# Designing a minibinder for the ribonuclease P protein

The target is the ribonuclease P protein component of Prochlorococcus marinus.

Target sequence: MVLPKHMRLKGHRCFDFIYKEGSRFYSSSMVLRVTDANKKPQVKGKQSKTRHSIKCAISISNKVSKKSVTRNKLRRLFHHHLSLRLSNMACDNEIWAFISLKPSCMKNPDSTLLKECDKLLTKAGITK

Starting binder: NHHDDLLDALIDDFQRRLESIAKRIARQRLGRENARKIFDRLARKELREYERQARRLFDDDDRDEVYAQFYEAVFEFHDEFFLQ

Modelled complex:
Amino acid sequence: MVLPKHMRLKGHRCFDFIYKEGSRFYSSSMVLRVTDANKKPQVKGKQSKTRHSIKCAISISNKVSKKSVTRNKLRRLFHHHLSLRLSNMACDNEIWAFISLKPSCMKNPDSTLLKECDKLLTKAGITK
Amino acid sequence: NHHDDLLDALIDDFQRRLESIAKRIARQRLGRENARKIFDRLARKELREYERQARRLFDDDDRDEVYAQFYEAVFEFHDEFFLQ
Repeated sequence: MVLPKHMRLKGHRCFDFIYKEGSRFYSSSMVLRVTDANKKPQVKGKQSKTRHSIKCAISISNKVSKKSVTRNKLRRLFHHHLSLRLSNMACDNEIWAFISLKPSCMKNPDSTLLKECDKLLTKAGITK
Repeated sequence: NHHDDLLDALIDDFQRRLESIAKRIARQRLGRENARKIFDRLARKELREYERQARRLFDDDDRDEVYAQFYEAVFEFHDEFFLQ
């Protein structure tokens, strides 16, 4: 399963901004990096009627598993979960979220990983 | 599948490049902050080159996944090499 198009982080510049400006939230199995996209300098001064949304991505390095089948299974699991949790949220600001799985995630069942993800999202103020 | 193999090969190549950069910086025995600044500068230069390659090799949707993995590799070396 892939994220809906409106939820996808697009282009290298969003990832670069998260690298420079993102807040980090840690658990035993993953790291969540979050930033408010509206922190960028305004390039245009026109009125915005933009519906603010959550955009996200997940990365699963080769250190988690050398098997692409395993990494793709985890990616699909998290894409499905994030879509269910976040796809219809409206926010005051556009939030960019980047999730990185640690190698230790392989020690935990899927349900535990998704619970860790939810706790990080709450800690970051994305969900209640 | 061949698409996943191409992505994995590009990511592996990028990771090797970052490792080479990190080792070179470590040999200079710089202080932690200076080493971090130099790594960030050199890693960003490599990111631009690998992002250019990704634009040639992948469609938009796949390309964003490749970008995510490039930045994860940078984060991983940044965290491991320089500690929190």

All structures and binding effects here are computed predictions, not measurements.

## Helix 3 and the neighbouring helix 2

Problem: What does Phe75Glu do to the starting binder?

Solution: Predicted binding is reduced. The binder's Phe75 rests against target Tyr19, Arg33 and Phe98, whereas the variant cannot be placed reliably. A charged carboxylate is probably a poor replacement for a ring among aromatic neighbours.

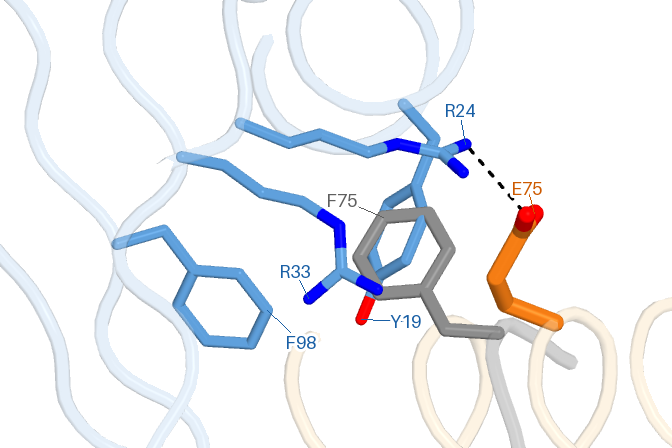
Phe75Glu with target Tyr19, Arg24, Arg33 and Phe98, with the old side chain gray, the new orange and target residues blue. Dashes in these pictures mark polar contacts in a single prediction; the description keeps to bonds found in a majority of the models.

Problem: How does Asp64Glu + Glu76Asp fare?

Solution: The pair is predicted to be deleterious, and the binder docks differently. Lengthening residue 64 costs its hydrogen bond to the target's Gly11 backbone. Shortening residue 76 trades a salt bridge with target Lys63 for a hydrogen bond to Ser59. Both keep their charge, so reach may matter.

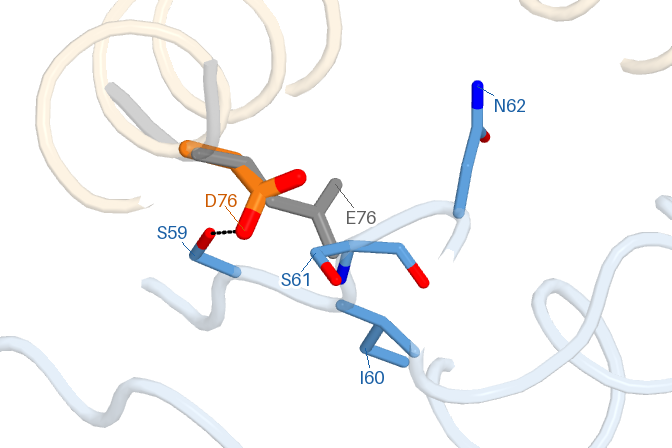
Glu76Asp near target Ser59, Ile60, Ser61 and Asn62, with the old binder overlaid on the new pose.

Problem: What follows from Glu51Gly, in helix 2?

Solution: Predicted binding is essentially unchanged. Glu51 leans on target His12 and glycine makes no lasting contact, suggesting that the glutamate contributes little overall.

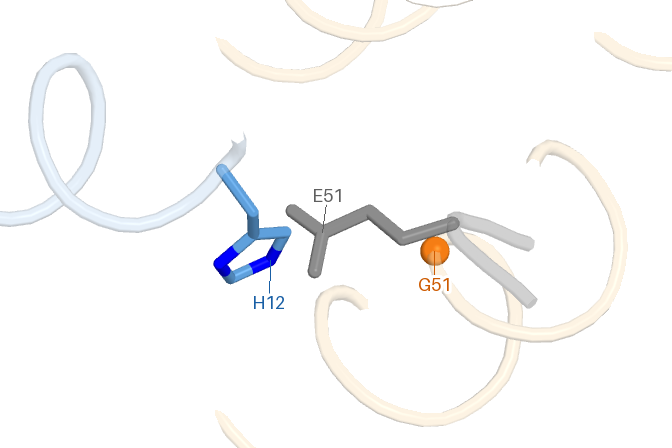
Glu51Gly beside target His12.

Problem: What is the effect of Tyr67His + Gln69Ser?

Solution: Predicted affinity decreases, and no dependable pose emerges. Tyr67 covers target Gly11, His12 and Phe15, while Gln69 only grazes the target. The smaller, more polar ring is the likelier cause, though neither substitution is tested alone.

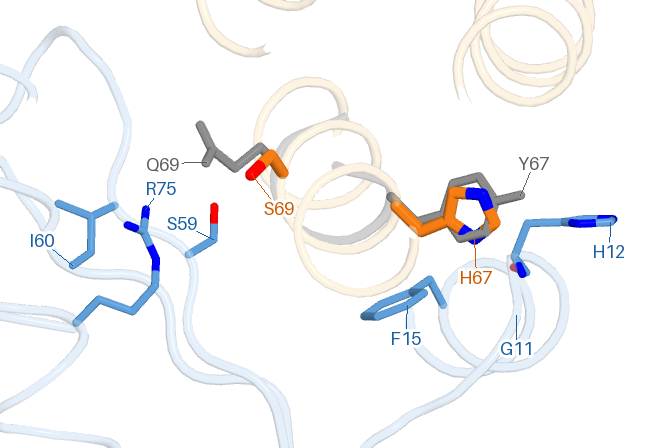
Tyr67His + Gln69Ser, overlaid on the earlier pose, with target Gly11, His12, Phe15, Ser59, Ile60 and Arg75.

## The acidic side chains

Problem: How does binding respond to Asp60Glu + Gln69Asp?

Solution: Predicted binding is improved, and this becomes the running best. Asp69 hydrogen-bonds to target Ser59, which glutamine only brushed, and adds negative charge near target Arg75. Residue 60 makes no lasting contact in either form, so Asp69 is the plausible but unproven source.

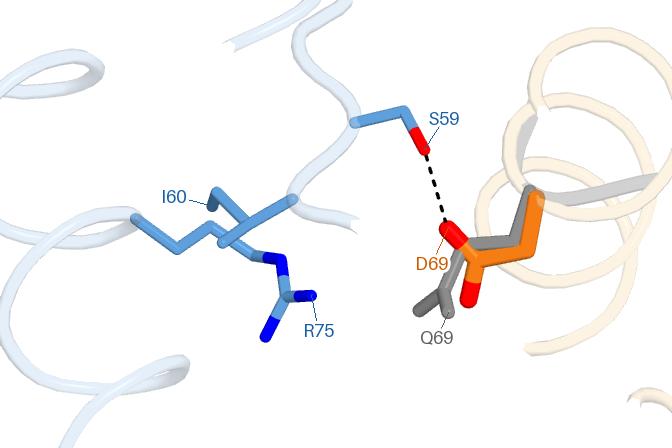
Gln69Asp with target Ser59, Ile60 and Arg75.

Problem: What happens with Asp4Leu + Asp64Ser?

Solution: There is a large predicted loss. Residue 4 moves from target Ser68 to Asn72. Ser64 only skims the target loop where aspartate lay against Lys10 and bonded to the Gly11 backbone. Removing acids probably also weakens attraction to this basic protein.

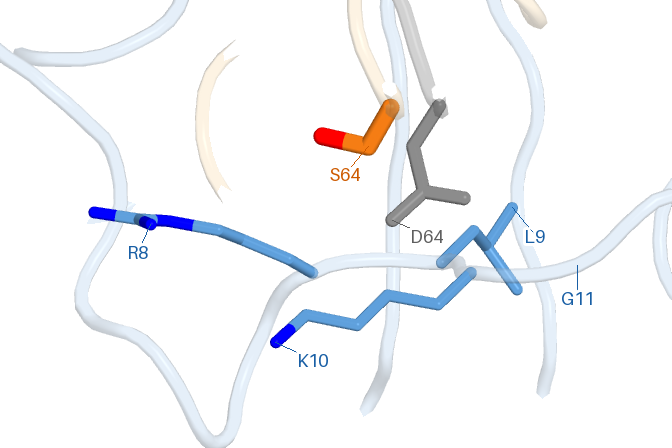
Asp64Ser with target Arg8, Leu9, Lys10 and Gly11.

Problem: And Asp8Gln + Glu65Tyr?

Solution: This step is predicted to diminish binding. The old acids form salt bridges with target Arg71 and Arg75, respectively. Gln8 instead hydrogen-bonds to target Arg71 and Asn72, and Tyr65 lies against Val2, Arg75 and His79. These neutral contacts apparently fail to compensate.

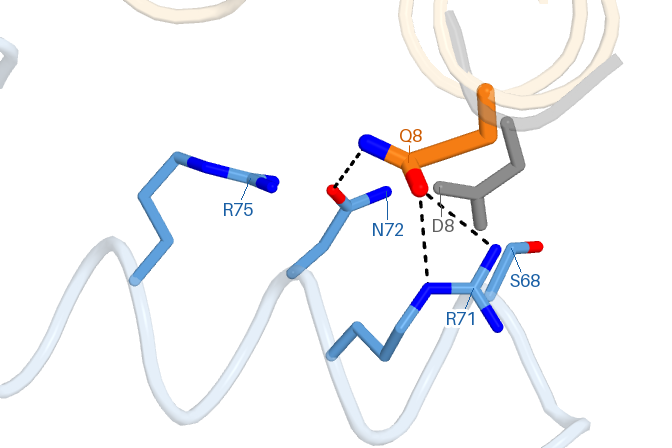
Asp8Gln with target Ser68, Arg71, Asn72 and Arg75, with the old binder overlaid on the new pose.

## Around the target's His12 and Phe15

Problem: What does Tyr71Phe do?

Solution: Predicted affinity decreases sharply, and the model finds no reliable placement. Tyr71 sits against target Phe15, Asp16 and Tyr19 and hydrogen-bonds to Asp16. Phenylalanine lacks only the hydroxyl, which suggests that this group anchors the ring.

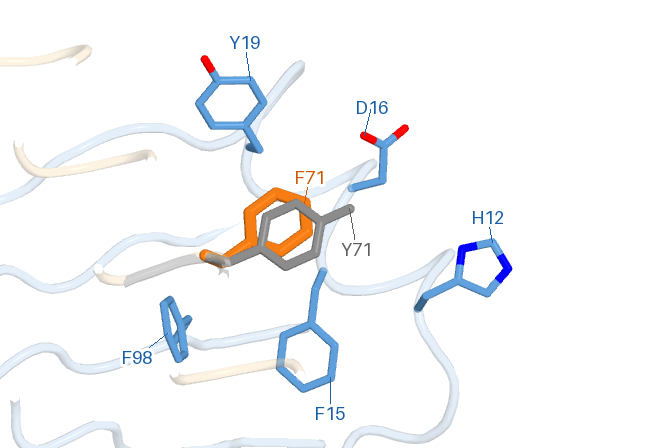
Tyr71Phe, overlaid on the earlier pose, with target His12, Phe15, Asp16, Tyr19 and Phe98.

Problem: What about Glu65Leu + Tyr71Phe?

Solution: Predicted binding is reduced. Leu65 touches target Arg75 but cannot keep the salt bridge. The binder shifts, and Phe71 meets target Cys14, Phe15 and Ile18, leaving Asp16 and Tyr19. The ring may drift without its polar tether.

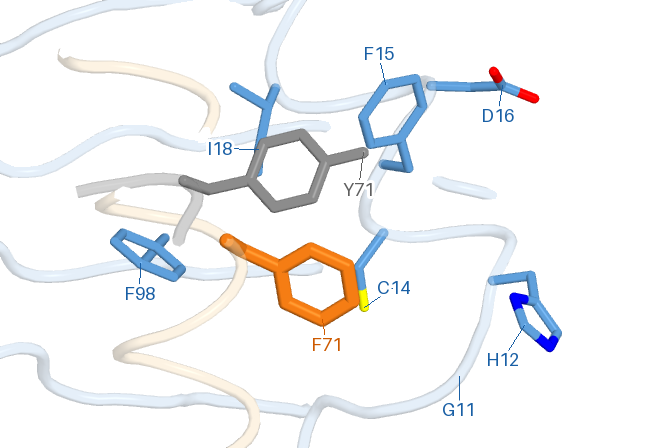
Tyr71Phe with target Gly11, His12, Cys14, Phe15, Asp16, Ile18 and Phe98.

Problem: How does Glu51Val compare with the running best?

Solution: It brings a predicted gain and is carried forward. Valine gives up glutamate's hydrogen bond to target His12 but stays against that residue. Since glycine was neutral earlier, the glutamate seems dispensable, and a compact nonpolar group may suit the histidine ring better.

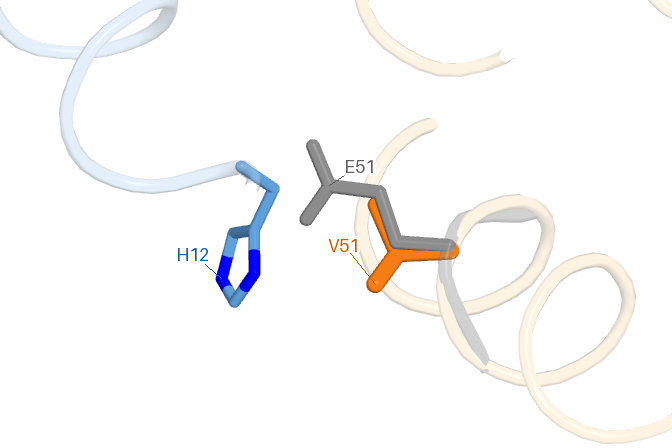
Glu51Val beside target His12.

## Across the three helices

Problem: What results from Gln15Glu + Asp64Asn?

Solution: Predicted binding is greatly reduced. The binder's residue 15 loses its hydrogen bond to target Asn62. Asn64 bonds to the backbone of target Leu9 and Gly11, but forfeits the salt bridge with Lys10. Either loss could be responsible.

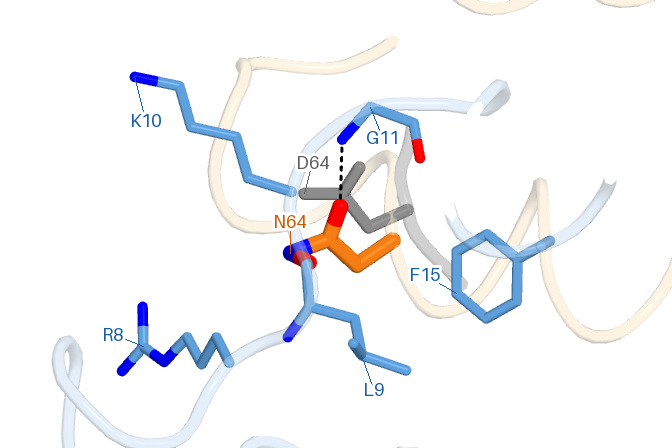
Asp64Asn with target Arg8, Leu9, Lys10, Gly11 and Phe15.

Problem: How does Arg44Lys + Phe75Tyr fare?

Solution: The step is predicted to be strongly deleterious. Lys44 keeps the salt bridge with target Asp16 but no longer lies against Tyr19. Tyr75 retains target Tyr19 and Arg33 but loses Phe98, and the binder's Tyr71 loses its bond to Asp16. Together, these conservative substitutions seem to loosen a close fit.

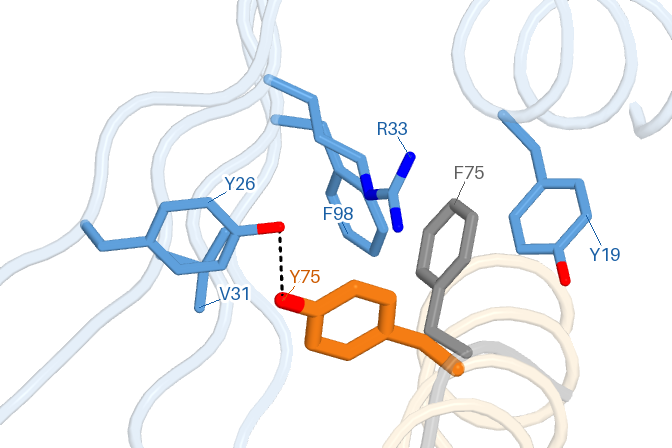
Phe75Tyr with target Tyr19, Tyr26, Val31, Arg33 and Phe98.

Problem: What does Arg36Lys do?

Solution: It is predicted to be neutral and is not kept. The charge is preserved, and neither side chain makes lasting contact with the target.

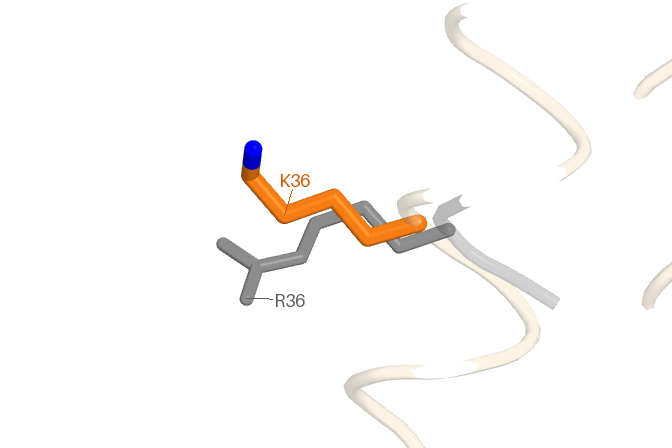
Arg36Lys, with no target residue near enough to draw.

Problem: What is the outcome of Ala68Val + Phe70Met?

Solution: Predicted affinity increases, giving a new running best. Val68 keeps alanine's contacts with target Phe15 and Phe98 and also reaches Ser59, although the binder's Asp69 loses its hydrogen bond there. Residue 70 has no stable target contact before or after. Valine may fill the space better, but its effect is not isolated.

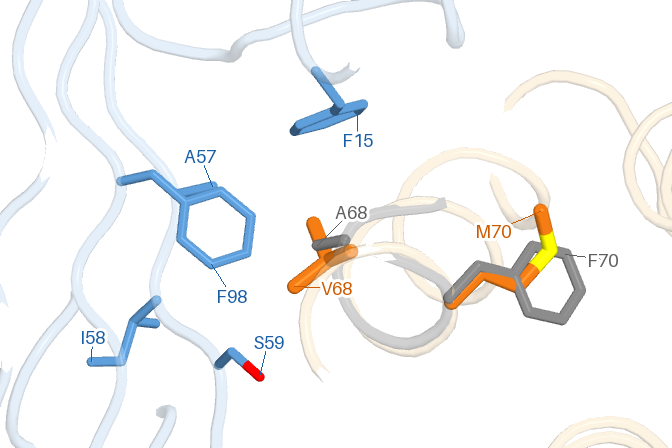
Ala68Val + Phe70Met with target Phe15, Ala57, Ile58, Ser59 and Phe98.

## The tyrosines of helix 3

Problem: What happens with Leu57Gln + Tyr71Phe?

Solution: A large predicted loss follows, with no trustworthy pose. Leu57 has no stable target contact, while Tyr71Phe removes the hydroxyl that bonds to target Asp16. That substitution alone had a similar effect earlier and may suffice here.

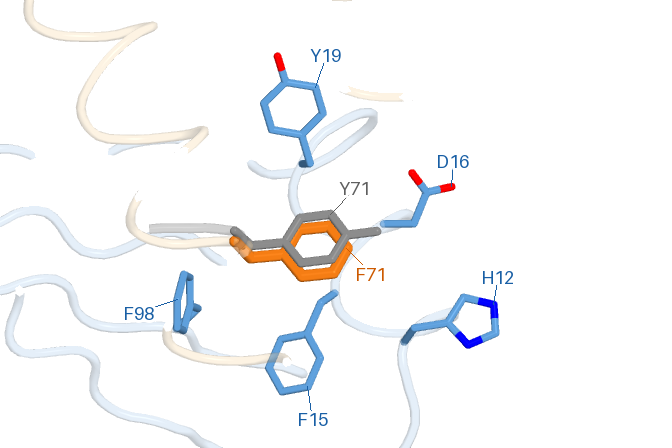
Tyr71Phe with target His12, Phe15, Asp16, Tyr19 and Phe98.

Problem: And Tyr71Phe + Glu72Ala?

Solution: Predicted affinity decreases steeply. Phe71 stays against target Phe15 and Asp16, but loses the hydrogen bond and its contact with Tyr19. Ala72 touches target Phe98, whereas glutamate lay against Ser59 and bonded to Ser100. Nonpolar contact apparently cannot replace these polar links.

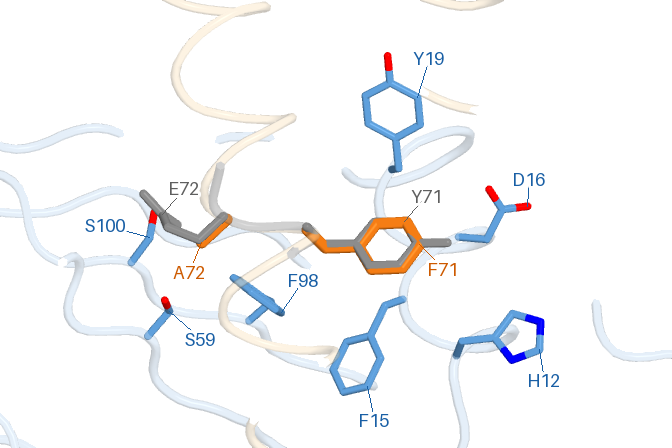
Tyr71Phe + Glu72Ala with target His12, Phe15, Asp16, Tyr19, Ser59, Phe98 and Ser100.

Problem: How does binding respond to Asp4Asn + Tyr67Asn?

Solution: Predicted binding is reduced. Asn4 only grazes target Ser68, on which aspartate rested. Asn67 loses tyrosine's contacts with target Gly11, His12 and Phe15, probably because it is too short. The binder's Asp40 and Arg44 also leave target Tyr19.

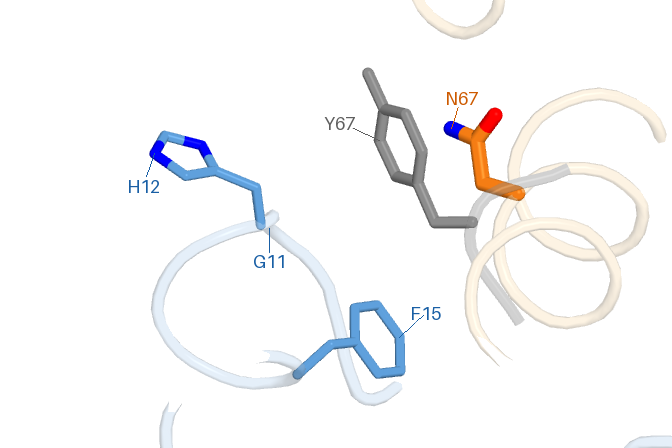
Tyr67Asn with target Gly11, His12 and Phe15.

Problem: What follows from Glu65Asp + Tyr67His?

Solution: The pair is predicted to diminish binding greatly, and the binder shifts. Asp65 touches target Arg75 without glutamate's salt bridge, and His67 merely brushes Gly11 of the patch that tyrosine covered. Both replacements may lack reach, and new salt bridges elsewhere do not compensate.

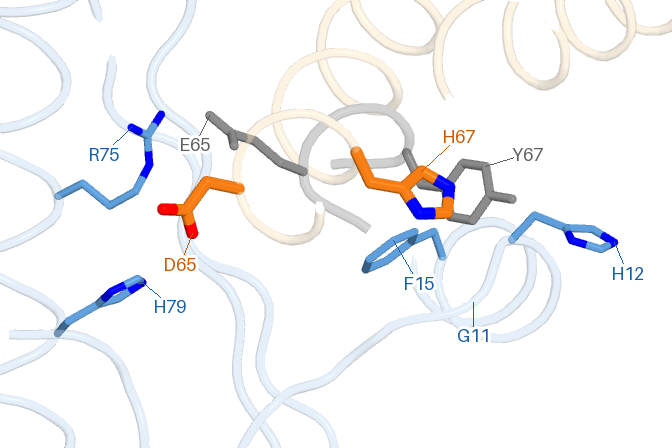
Glu65Asp + Tyr67His with target Gly11, His12, Phe15, Arg75 and His79.

Problem: What does Tyr71Phe alone do to the current running best?

Solution: It causes a large predicted loss. The ring touches target His12, Phe15 and Asp16, but loses Tyr19 and the hydrogen bond to Asp16. This again suggests that the hydroxyl positions the ring.

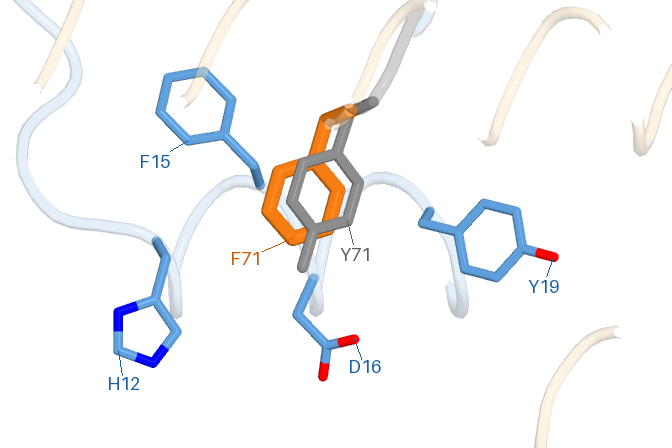
Tyr71Phe with target His12, Phe15, Asp16 and Tyr19.

## What the target wants from a binder

The best design overall carries Glu51Val + Asp60Glu + Ala68Val + Gln69Asp + Phe70Met. Its predicted binding is much improved over the start, and its interface is modelled with confidence.

Final binder: NHHDDLLDALIDDFQRRLESIAKRIARQRLGRENARKIFDRLARKELREYVRQARRLFDEDDRDEVYVDMYEAVFEFHDEFFLQ

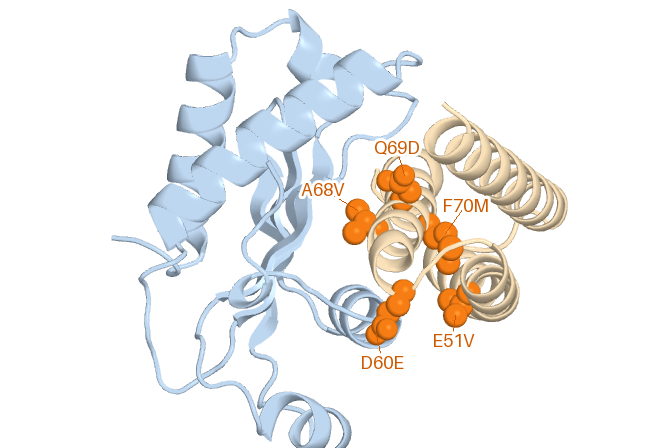
The final complex, with the target pale blue, the binder pale orange and side chains that differ from the start as orange spheres.

The predictions favor an aromatic core on the binder's helix 3: Tyr67 over target Gly11, His12 and Phe15, Tyr71 bonded to target Asp16, and Phe75 against target Tyr19, Arg33 and Phe98. Compact nonpolar side chains appear to suit position 51 and, on paired evidence, position 68.

Around this core they favor acids of the right length. The binder's Asp8, Asp64, Glu65 and Glu76 pair with target Arg71, Lys10, Arg75 and Lys63, respectively. Binder Glu72 bonds to target Ser100, and binder Arg44 bridges to target Asp16. Evidence for these comes from paired substitutions, so their individual weight is uncertain.

The predictions argue against removing the Tyr71 hydroxyl or putting an acid at position 75 and, less directly, against shrinking residue 67 or neutralizing or resizing the salt-bridging acids.